The starting design is a 65-residue minibinder that lays its first helix across helices and strands of the YlqD protein from Bacillaceae, with its second helix touching one edge of the site.

Target: MQIIKKVAVKHVLTERMREKMMSDLKKDQERLEKEIEQLRFQMQKQLKSVETIRRSGEIRERFHKEIDKRKDKIHSSDFQRSQLEQLPLHSEISSGYVDAMEEIEEGAEWPSPEQEIVVRDGEIIKIRQNRTDNDDGMV

Starting design: DDFTRRLLLRMIASNLLRQARAQLEQLRRAARAGRPESPEEVRRTLASIRVKLRQAERALEELQQ

This is the structural model for those sequences.
């Protein structure tokens, strides 16, 4: 008798993957920095046409909110780069699951052993089974 | 690349949660052994855990965007 089960897909953090992730984070930060400069320029342009302190304050507040959003994203990017540098090379993390067919018969272990596919740089390097009765020892 | 970025966020969140769990376990073991850390050391450790939890939460929220 055949059943459908979920199989985890895990990816290895390689040096190549880390370098690509770092490059992507740096590019995104540079884009955000340019957006901040554009926002500052547009704010000054609008401020030149106002007559009152009240309207000047409204313009500044509106643009500072948009600038602060970009600053928060830059801070997040700095944090992610720092974390990425500290992540152990060759660590594994799940990207999700795929469906697989499994043949079951009388006398088989139940629940059936969980399976994982390990991918490194686009290649399946390992297919392994984990014992289903073996938790992390949570107490 | 959206796949690569999502994978990074999962790695960061998983690692931060693992570190926070280890710090909590350290405090639990010290208390069980009858040798708890000083109140100041406990406070510092709990503050560190709270920072890691907030950072993990932000990474997981970003995954939903």
């Amino acid at each position: 008798m055949q059943i459908i089960k979920k199989v985890a897909v895990k990816h290895v953090l390689t040096e190549r993957m880390r370098e690509k992730m770092m490059s992507d984070l740096k590019k995104d930060q540079e884009r955000l920095e340019k957006e901040i400069e554009q926002l500052r320029f547009q704010m000054q342009k609008q401020l030149k046409s106002v007559e009152t302190i009240r309207r000047s304050g409204e313009i500044r507040e509106r643009f500072h909110k948009e600038i602060d959003k970009r600053k928060d994203k830059i801070h997040s990017s700095d944090f992610q780069r720092s974390q990425l540098e500290q992540l152990p090379l060759h660590s594994e993390i799940s990207s999700g699951y795929v469906d697989a067919m499994e043949e079951i018969e009388e006398g088989a272990e139940w629940p059936s052993p969980e399976q994982e596919i390990v991918v490194r740089d686009g290649e399946i390097i390992k297919i392994r089974q984990n014992r289903t009765d073996n938790d992390d020892g949570m107490v | 690349d959206d796949f690569t970025r999502r994978l990074l966020l999962r790695m960061i969140a998983s690692n931060l949660l693992r570190q926070a769990r280890a710090q909590l376990e350290q405090l639990r073991r010290a208390a069980r052994a009858g040798r708890p850390e000083s109140p100041e050391e406990v406070r510092r450790t709990l503050a560190s855990i709270r920072v890691k939890l907030r950072q993990a939460e932000r990474a997981l929220e970003e995954l939903q965007q």

Every structure and binding outcome here comes from computation, not measurement. The binder's Leu7, Leu8 and Met11 cover a largely hydrophobic patch that includes target Met21, Leu84 and Ile93, while Gln55 and Glu62 on its second helix reach target Phe79 and Gln80. Each variant is made from the current lead, initially this design, and its substitutions are kept only if predicted binding improves.

The first variant combines p.Asp1Gly, p.Phe3Pro and p.Leu7Phe. Asp1 grazes target Lys20, Phe3 and Leu7 share target His11 and Ser95, and Leu7 also meets target Met17, Met21 and Ile93. In this variant, predicted recognition of the target is poorer. No reliable pose emerges; proline may disturb the helix, or phenylalanine may fit awkwardly.

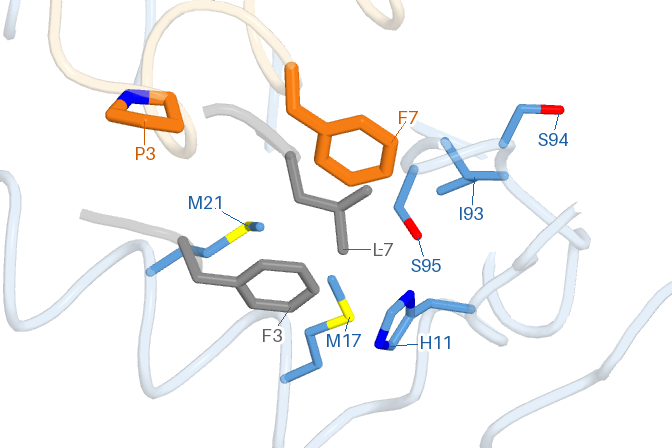
Binder p.Leu7Phe and p.Phe3Pro, with old side chains gray, new ones orange, and target residues including His11, Met21 and Ser95 blue. Only one of the repeated predictions is pictured each time, with dashes for its possible hydrogen bonds; only those that persist from model to model count as bonds in the text.

With p.Phe3His and p.Met11Phe, Phe3 changes along with Met11, which rests on target Leu13, Leu87 and Ile93. The binder is now expected to bind less readily. His3 hydrogen-bonds to target His11 and Phe11 adds target Glu92, but the binder's Leu7 loses target Ile93. A rigid ring at position 11 may unsettle neighboring packing.

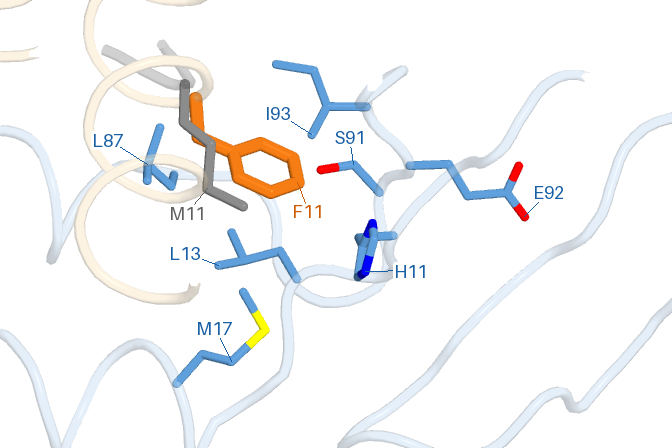
Binder p.Met11Phe among target Leu13, Leu87, Glu92 and Ile93.

The pair p.Thr4Ile and p.Leu7Tyr alters two residues a helical turn apart, both touching target Met21. Predicted binding deteriorates sharply versus the current lead. The binder cannot be placed with confidence. Tyrosine may be too bulky or polar for the space leucine fills, although the change at position 4 could contribute.

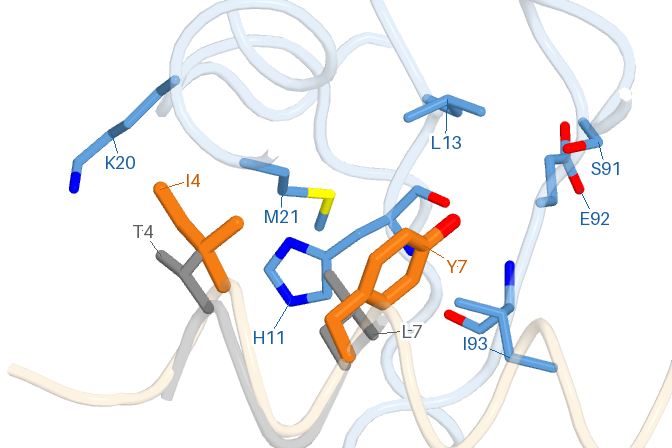
Binder p.Leu7Tyr and p.Thr4Ile, laid onto the earlier design's pose, near target His11, Met21 and Ile93.

Next come p.Arg5Glu, p.Met11Trp and p.Gln55Val. Arg5 skims target Leu25, Asp28 and Gln80, Met11 occupies the hydrophobic patch, and Gln55 lies against target Phe79. When these enter the current lead, modelled binding declines. Trp11 leaves target Leu13 for Gln83 and Leu84. The binder's Asn15 and Gln19 gain hydrogen bonds to target Gln83, while its Glu62 loses the bond to target Gln80. Again, an aromatic ring may fit less well than flexible methionine.

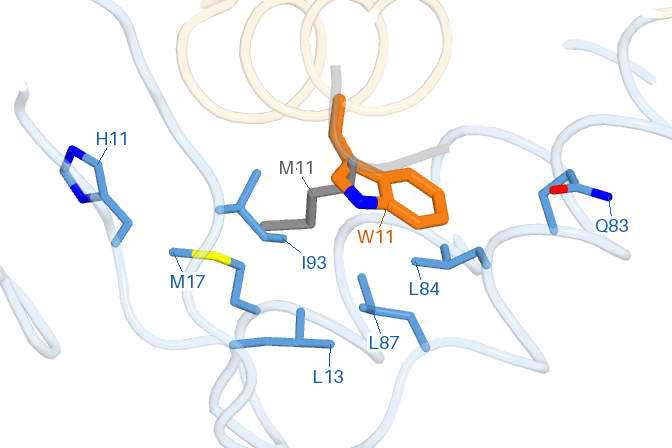
Binder p.Met11Trp with target Leu13, Gln83, Leu84 and Leu87.

Farther along the first helix, p.Leu16Asn is paired with p.Leu24Trp. Leu16 only brushes target Phe79 and Gln83, and Leu24 has no lasting contact. In this variant, predicted recognition is better, and it becomes the current lead. Asn16 hydrogen-bonds to target Gln83, as the binder's Gln55 now does too. The binder's Ile12 gains target Phe79 and its Arg58 bonds to the backbone of target His75, though its Leu8 loses target Leu25. An amide can both donate and accept hydrogen bonds, so it plausibly suits a glutamine partner better than leucine does. Trp24 stays off the interface, but an indirect contribution cannot be excluded.

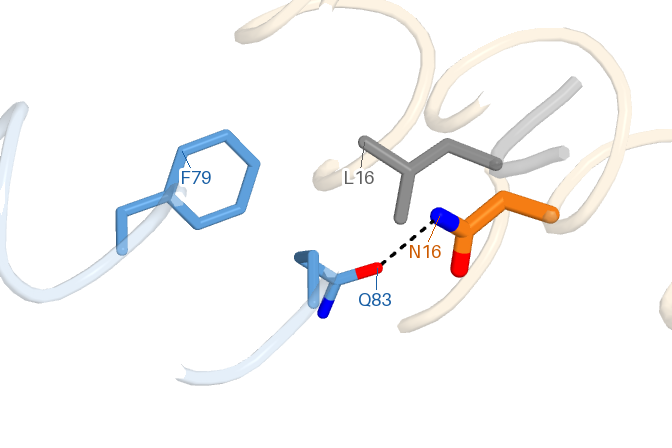
Binder p.Leu16Asn beside target Phe79 and Gln83.

On the second helix, p.Ile49Val and p.Gln64Ala shorten two residues that make no regular contact with the target. The binder is predicted to bind about as before, so the current lead stands. Neither new residue engages the target, which probably explains the tolerance, although the binder's Met11 picks up target Met17.

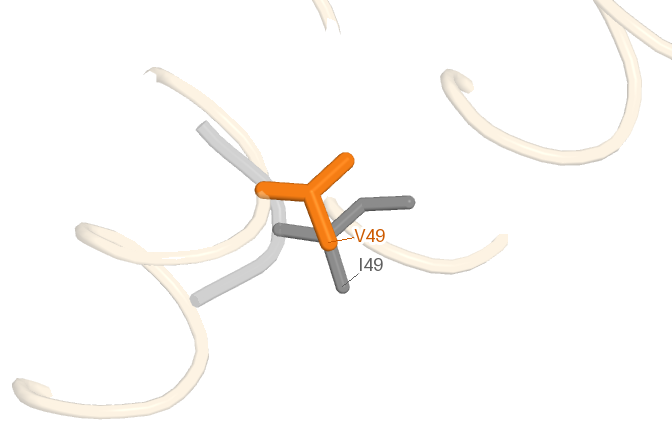
Binder p.Ile49Val, with no target residue near enough to draw.

Another variant carries p.Arg10Thr, p.Glu25Arg and p.Glu62Met. In the current lead, Arg10 lies on target Ser95, Glu25 is clear of the interface, and Glu62 hydrogen-bonds to target Ser76 and Gln80. Computed binding improves, and all three substitutions pass into the current lead. Thr10 keeps target Ser95, Arg25 finds no stable partner, and Met62 lies along target Ser76, Phe79 and Gln80. The binder's Phe3 loses target Ser95 and its Leu7 loses target Ile93. Methionine may help by covering the aromatic ring without the cost of stripping water from a charge, but its effect is not isolated.

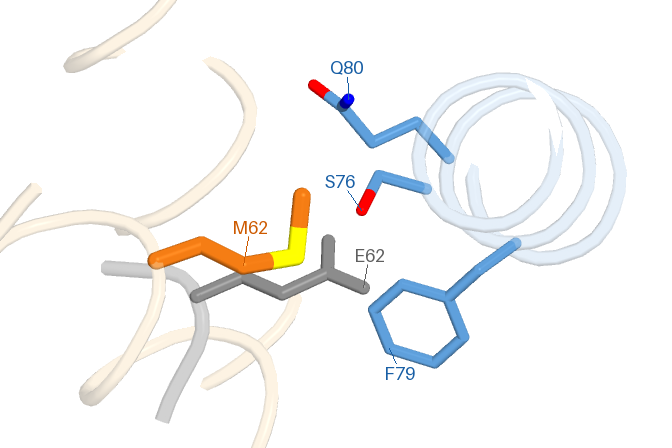
Binder p.Glu62Met with target Ser76, Phe79 and Gln80.

The substitutions p.Ser14Asn and p.Asn15Gln lengthen two polar neighbors. Ser14 hydrogen-bonds to the backbone of target Ser94, in a strand, and Asn15 rests on target Leu87, in a loop. When both are introduced, predicted binding declines. Asn14 loses the hydrogen bond and merely grazes target Ile93, while Gln15 extends to target Pro88. Serine's short reach may be what positions its hydroxyl against the strand.

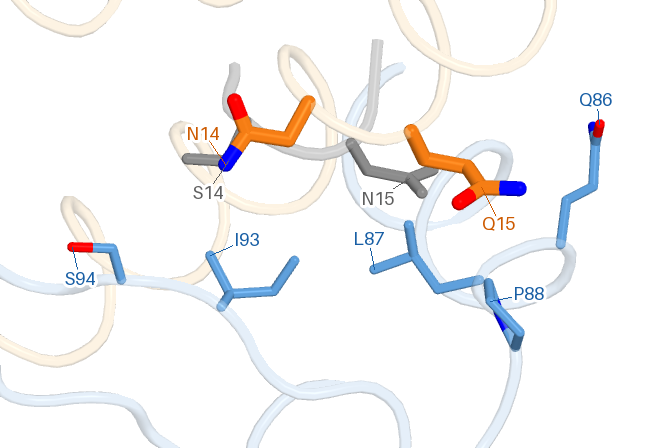
Binder p.Asn15Gln and p.Ser14Asn near target Leu87, Pro88, Ile93 and Ser94.

Small polar residues arrive with p.Leu7Asn, p.Asn15Ser and p.Met62Thr. Leu7 sits among target His11, Met17, Met21 and Ser95, Asn15 on target Leu87, and Met62 along the helix bearing target Phe79. In this variant, modelled recognition is far poorer. The binder shifts on the target: Asn7 retains only target Ser95, Ser15 and Thr62 hardly make contact, and Met11 loses target Leu13. Lost packing at several points is the likely cause.

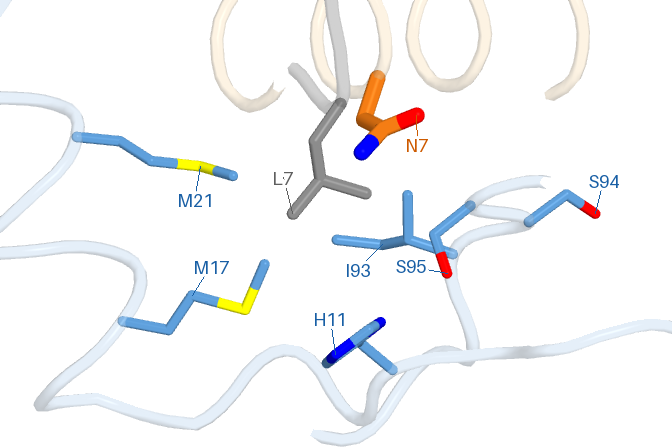
Binder p.Leu7Asn among target His11, Met17, Met21 and Ser95.

The pair p.Gln55Val and p.Arg58Val changes two residues that lean on target Phe79. Gln55 also hydrogen-bonds to target Gln83, and Arg58 to the backbone of target His75. The binder is now expected to bind much less readily. Both valines still touch the ring, but both hydrogen bonds are gone. That loss may be compounded by valine's branching near the backbone, which is unfavorable in helices.

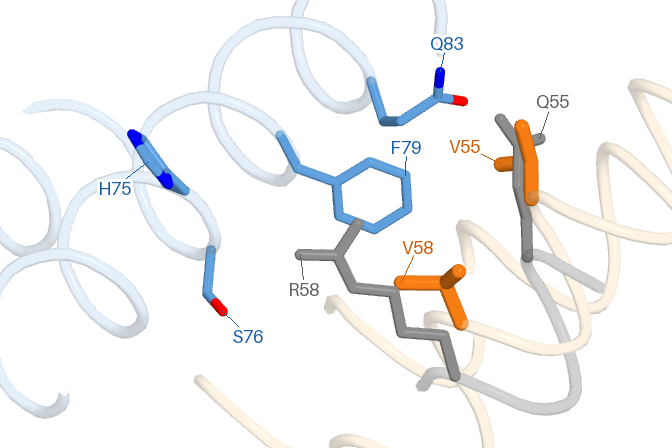
Binder p.Gln55Val and p.Arg58Val with target His75, Phe79 and Gln83.

With p.Ser14Gly and p.Asn15His, the residues facing target Ser94 and Leu87 change again. Predicted binding deteriorates versus the current lead. Gly14 has no lasting contact, while His15 covers target Leu87 and Pro88. As before, extra contact with the loop apparently fails to repay the lost bond to the strand, and glycine may also loosen the helix.

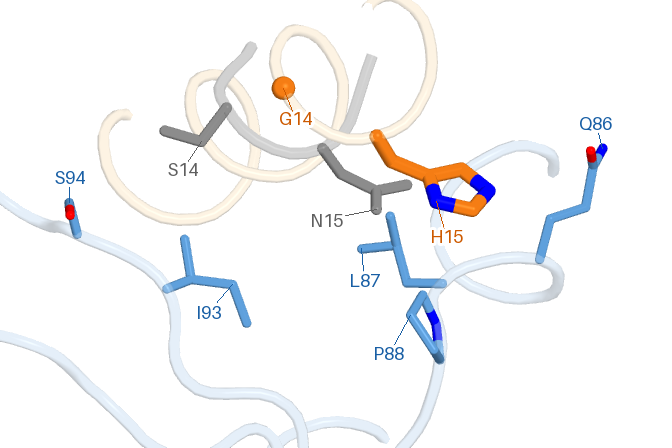
Binder p.Asn15His and p.Ser14Gly near target Leu87, Pro88 and Ser94.

Together, p.Gln55Asn, p.Arg58Tyr and p.Met62Leu replace the three second-helix residues gathered around target Phe79. When they are introduced, computed binding holds roughly steady, and the current lead is retained. Asn55 touches target Phe79, Tyr58 spans target Ser76 and Phe79, and Leu62 keeps only target Ser76. The hydrogen bonds from positions 55 and 58 disappear here too, so they seem replaceable. Tyrosine's broad ring may compensate in a way that valine cannot.

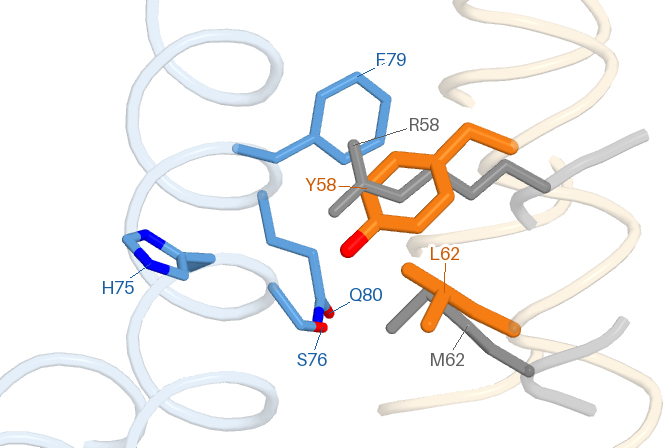
Binder p.Arg58Tyr and p.Met62Leu with target His75, Ser76, Phe79 and Gln80.

Back on the first helix, p.Leu9Gln accompanies p.Arg18Met. Leu9 lies against target Gln80, and Arg18 skims target Pro88. In this variant, predicted recognition is much poorer. Gln9 still meets target Gln80, Met18 has no regular partner, and the binder's Arg25 gains a salt bridge to target Asp136. These contacts do not explain so large a drop.

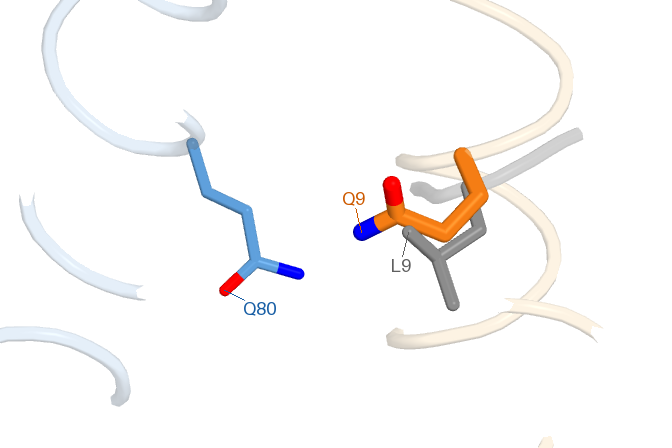
Binder p.Leu9Gln beside target Gln80.

The combination of p.Leu8Met and p.Arg58Val involves both helices. Leu8 fits among target Met21, Gln80 and Leu84, while Arg58 engages target His75 and Phe79. The binder is now predicted to bind less readily. Met8 keeps leucine's partners and adds target Leu25; Val58 keeps target Phe79 but loses the backbone bond. Valine may again be a poor replacement for arginine, though methionine could share responsibility.

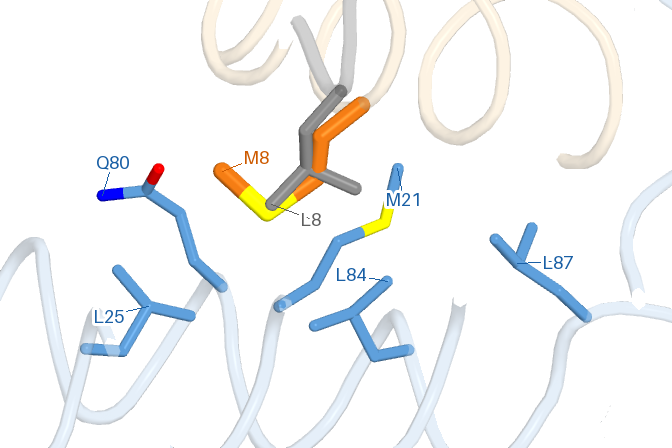
Binder p.Leu8Met among target Met21, Leu25, Gln80 and Leu84.

The substitutions p.Leu9Val and p.Arg18Gly shrink the residues beside target Gln80 and Pro88, respectively. Modelled binding weakens relative to the current lead. Val9 scarcely reaches target Gln80, and Gly18 makes no lasting contact. Valine may be too short, and both new residues favor a helix less than those they replace.

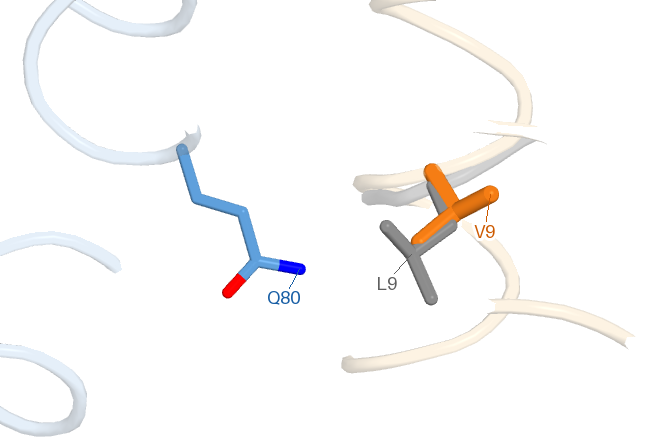
Binder p.Leu9Val beside target Gln80.

A further variant joins p.Thr4Phe, p.Leu8Met and p.Ile12Leu. Thr4 and Leu8 share target Met21, and Ile12 rests on target Phe79, Gln80 and Gln83. When these are introduced, predicted binding declines steeply. Phe4 only brushes target Met21, Met8 again adds target Leu25, and Leu12 exchanges target Phe79 for Leu87. All three replacements are hydrophobic, which suggests that shape matters on this face as well as nonpolar character.

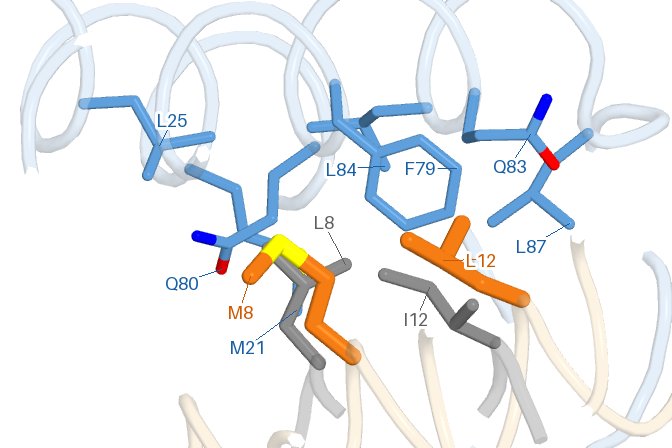
Binder p.Leu8Met and p.Ile12Leu with target Met21, Leu25, Phe79, Gln83 and Leu87.

With p.Leu7Asn, p.Arg58Ile and p.Met62Arg, the leucine beside target Met17 and Met21 changes along with two residues covering target Phe79. In this variant, computed recognition is far poorer. No dependable pose is found, so the new contacts are unknown. Polar or charged groups at positions 7 and 62 may undermine packing on both helices at once.

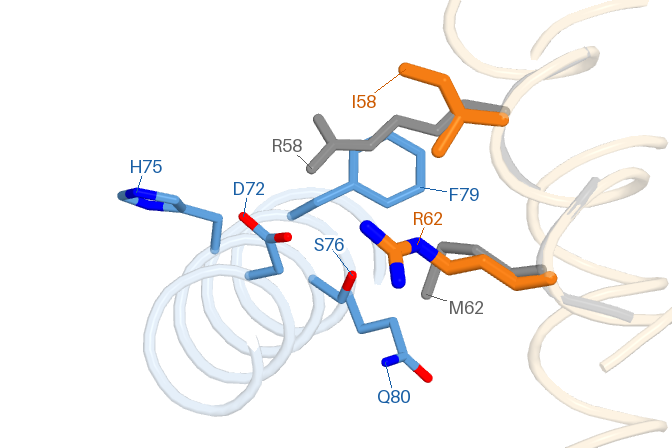
Binder p.Met62Arg and p.Arg58Ile, laid onto the earlier design's pose, near target Asp72, His75, Ser76 and Phe79.

The pair p.Leu7Phe and p.Ala59Gly enlarges Leu7 in the hydrophobic patch and trims Ala59, which grazes target Phe79. The binder is now expected to bind less readily. Phe7 keeps leucine's partners and adds target Ile93, and Gly59 still grazes target Phe79, so the contacts offer no clear explanation. The ring may fit with strain, or glycine may weaken the second helix.

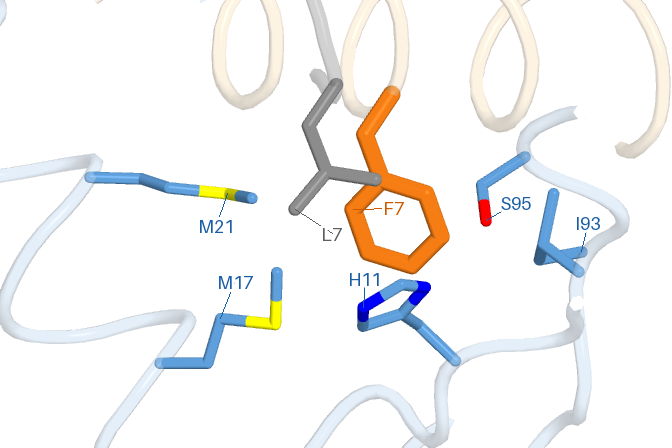
Binder p.Leu7Phe among target His11, Met17, Met21, Ile93 and Ser95.

The best design overall carries p.Leu16Asn and p.Leu24Trp together with p.Arg10Thr, p.Glu25Arg and p.Glu62Met. Its interface is modelled with confidence, and its predicted binding is far better than that of the starting design.

Final design: DDFTRRLLLTMIASNNLRQARAQWRQLRRAARAGRPESPEEVRRTLASIRVKLRQAERALEMLQQ

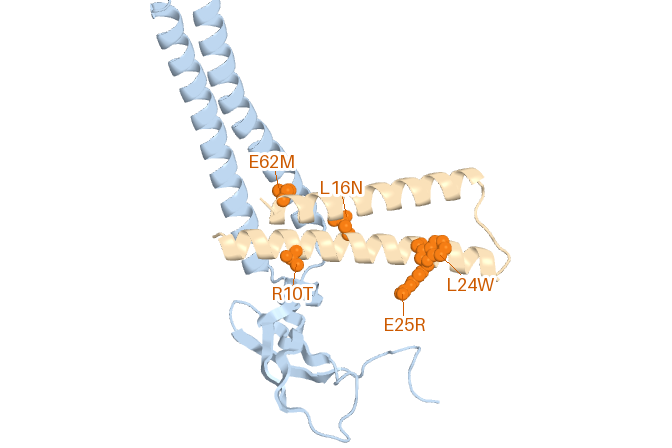
The whole final complex, with the target pale blue, the binder pale orange, and side chains that differ from the start as orange spheres.

The predictions favor a binder whose first helix presents closely fitting, nonaromatic hydrophobic side chains: Leu7 against target His11, Met17 and Met21, Leu8 against target Met21 and Leu84, Leu9 against target Gln80, Met11 against target Leu13 and Ile93, and Ile12 against target Phe79, Gln80 and Gln83. Short polar residues suit the border of this patch, with Ser14 bonding to the backbone of target Ser94, Asn15 resting on target Leu87, and Asn16 bonding to target Gln83. On the second helix, they favor side chains large enough to surround target Phe79, as Gln55, Arg58 and Met62 do; asparagine, tyrosine and leucine together serve about equally well.

They disfavor aromatic rings at binder positions 7 and 11, asparagine at 7, valine at 55 or 58, threonine or arginine at 62, glycine within the helices, and the replacements tried for Leu8, Leu9, Ser14, Asn15 and Arg18. Every variant changes more than one residue, so these preferences are inferred from combinations, and they are firmest where several variants agree.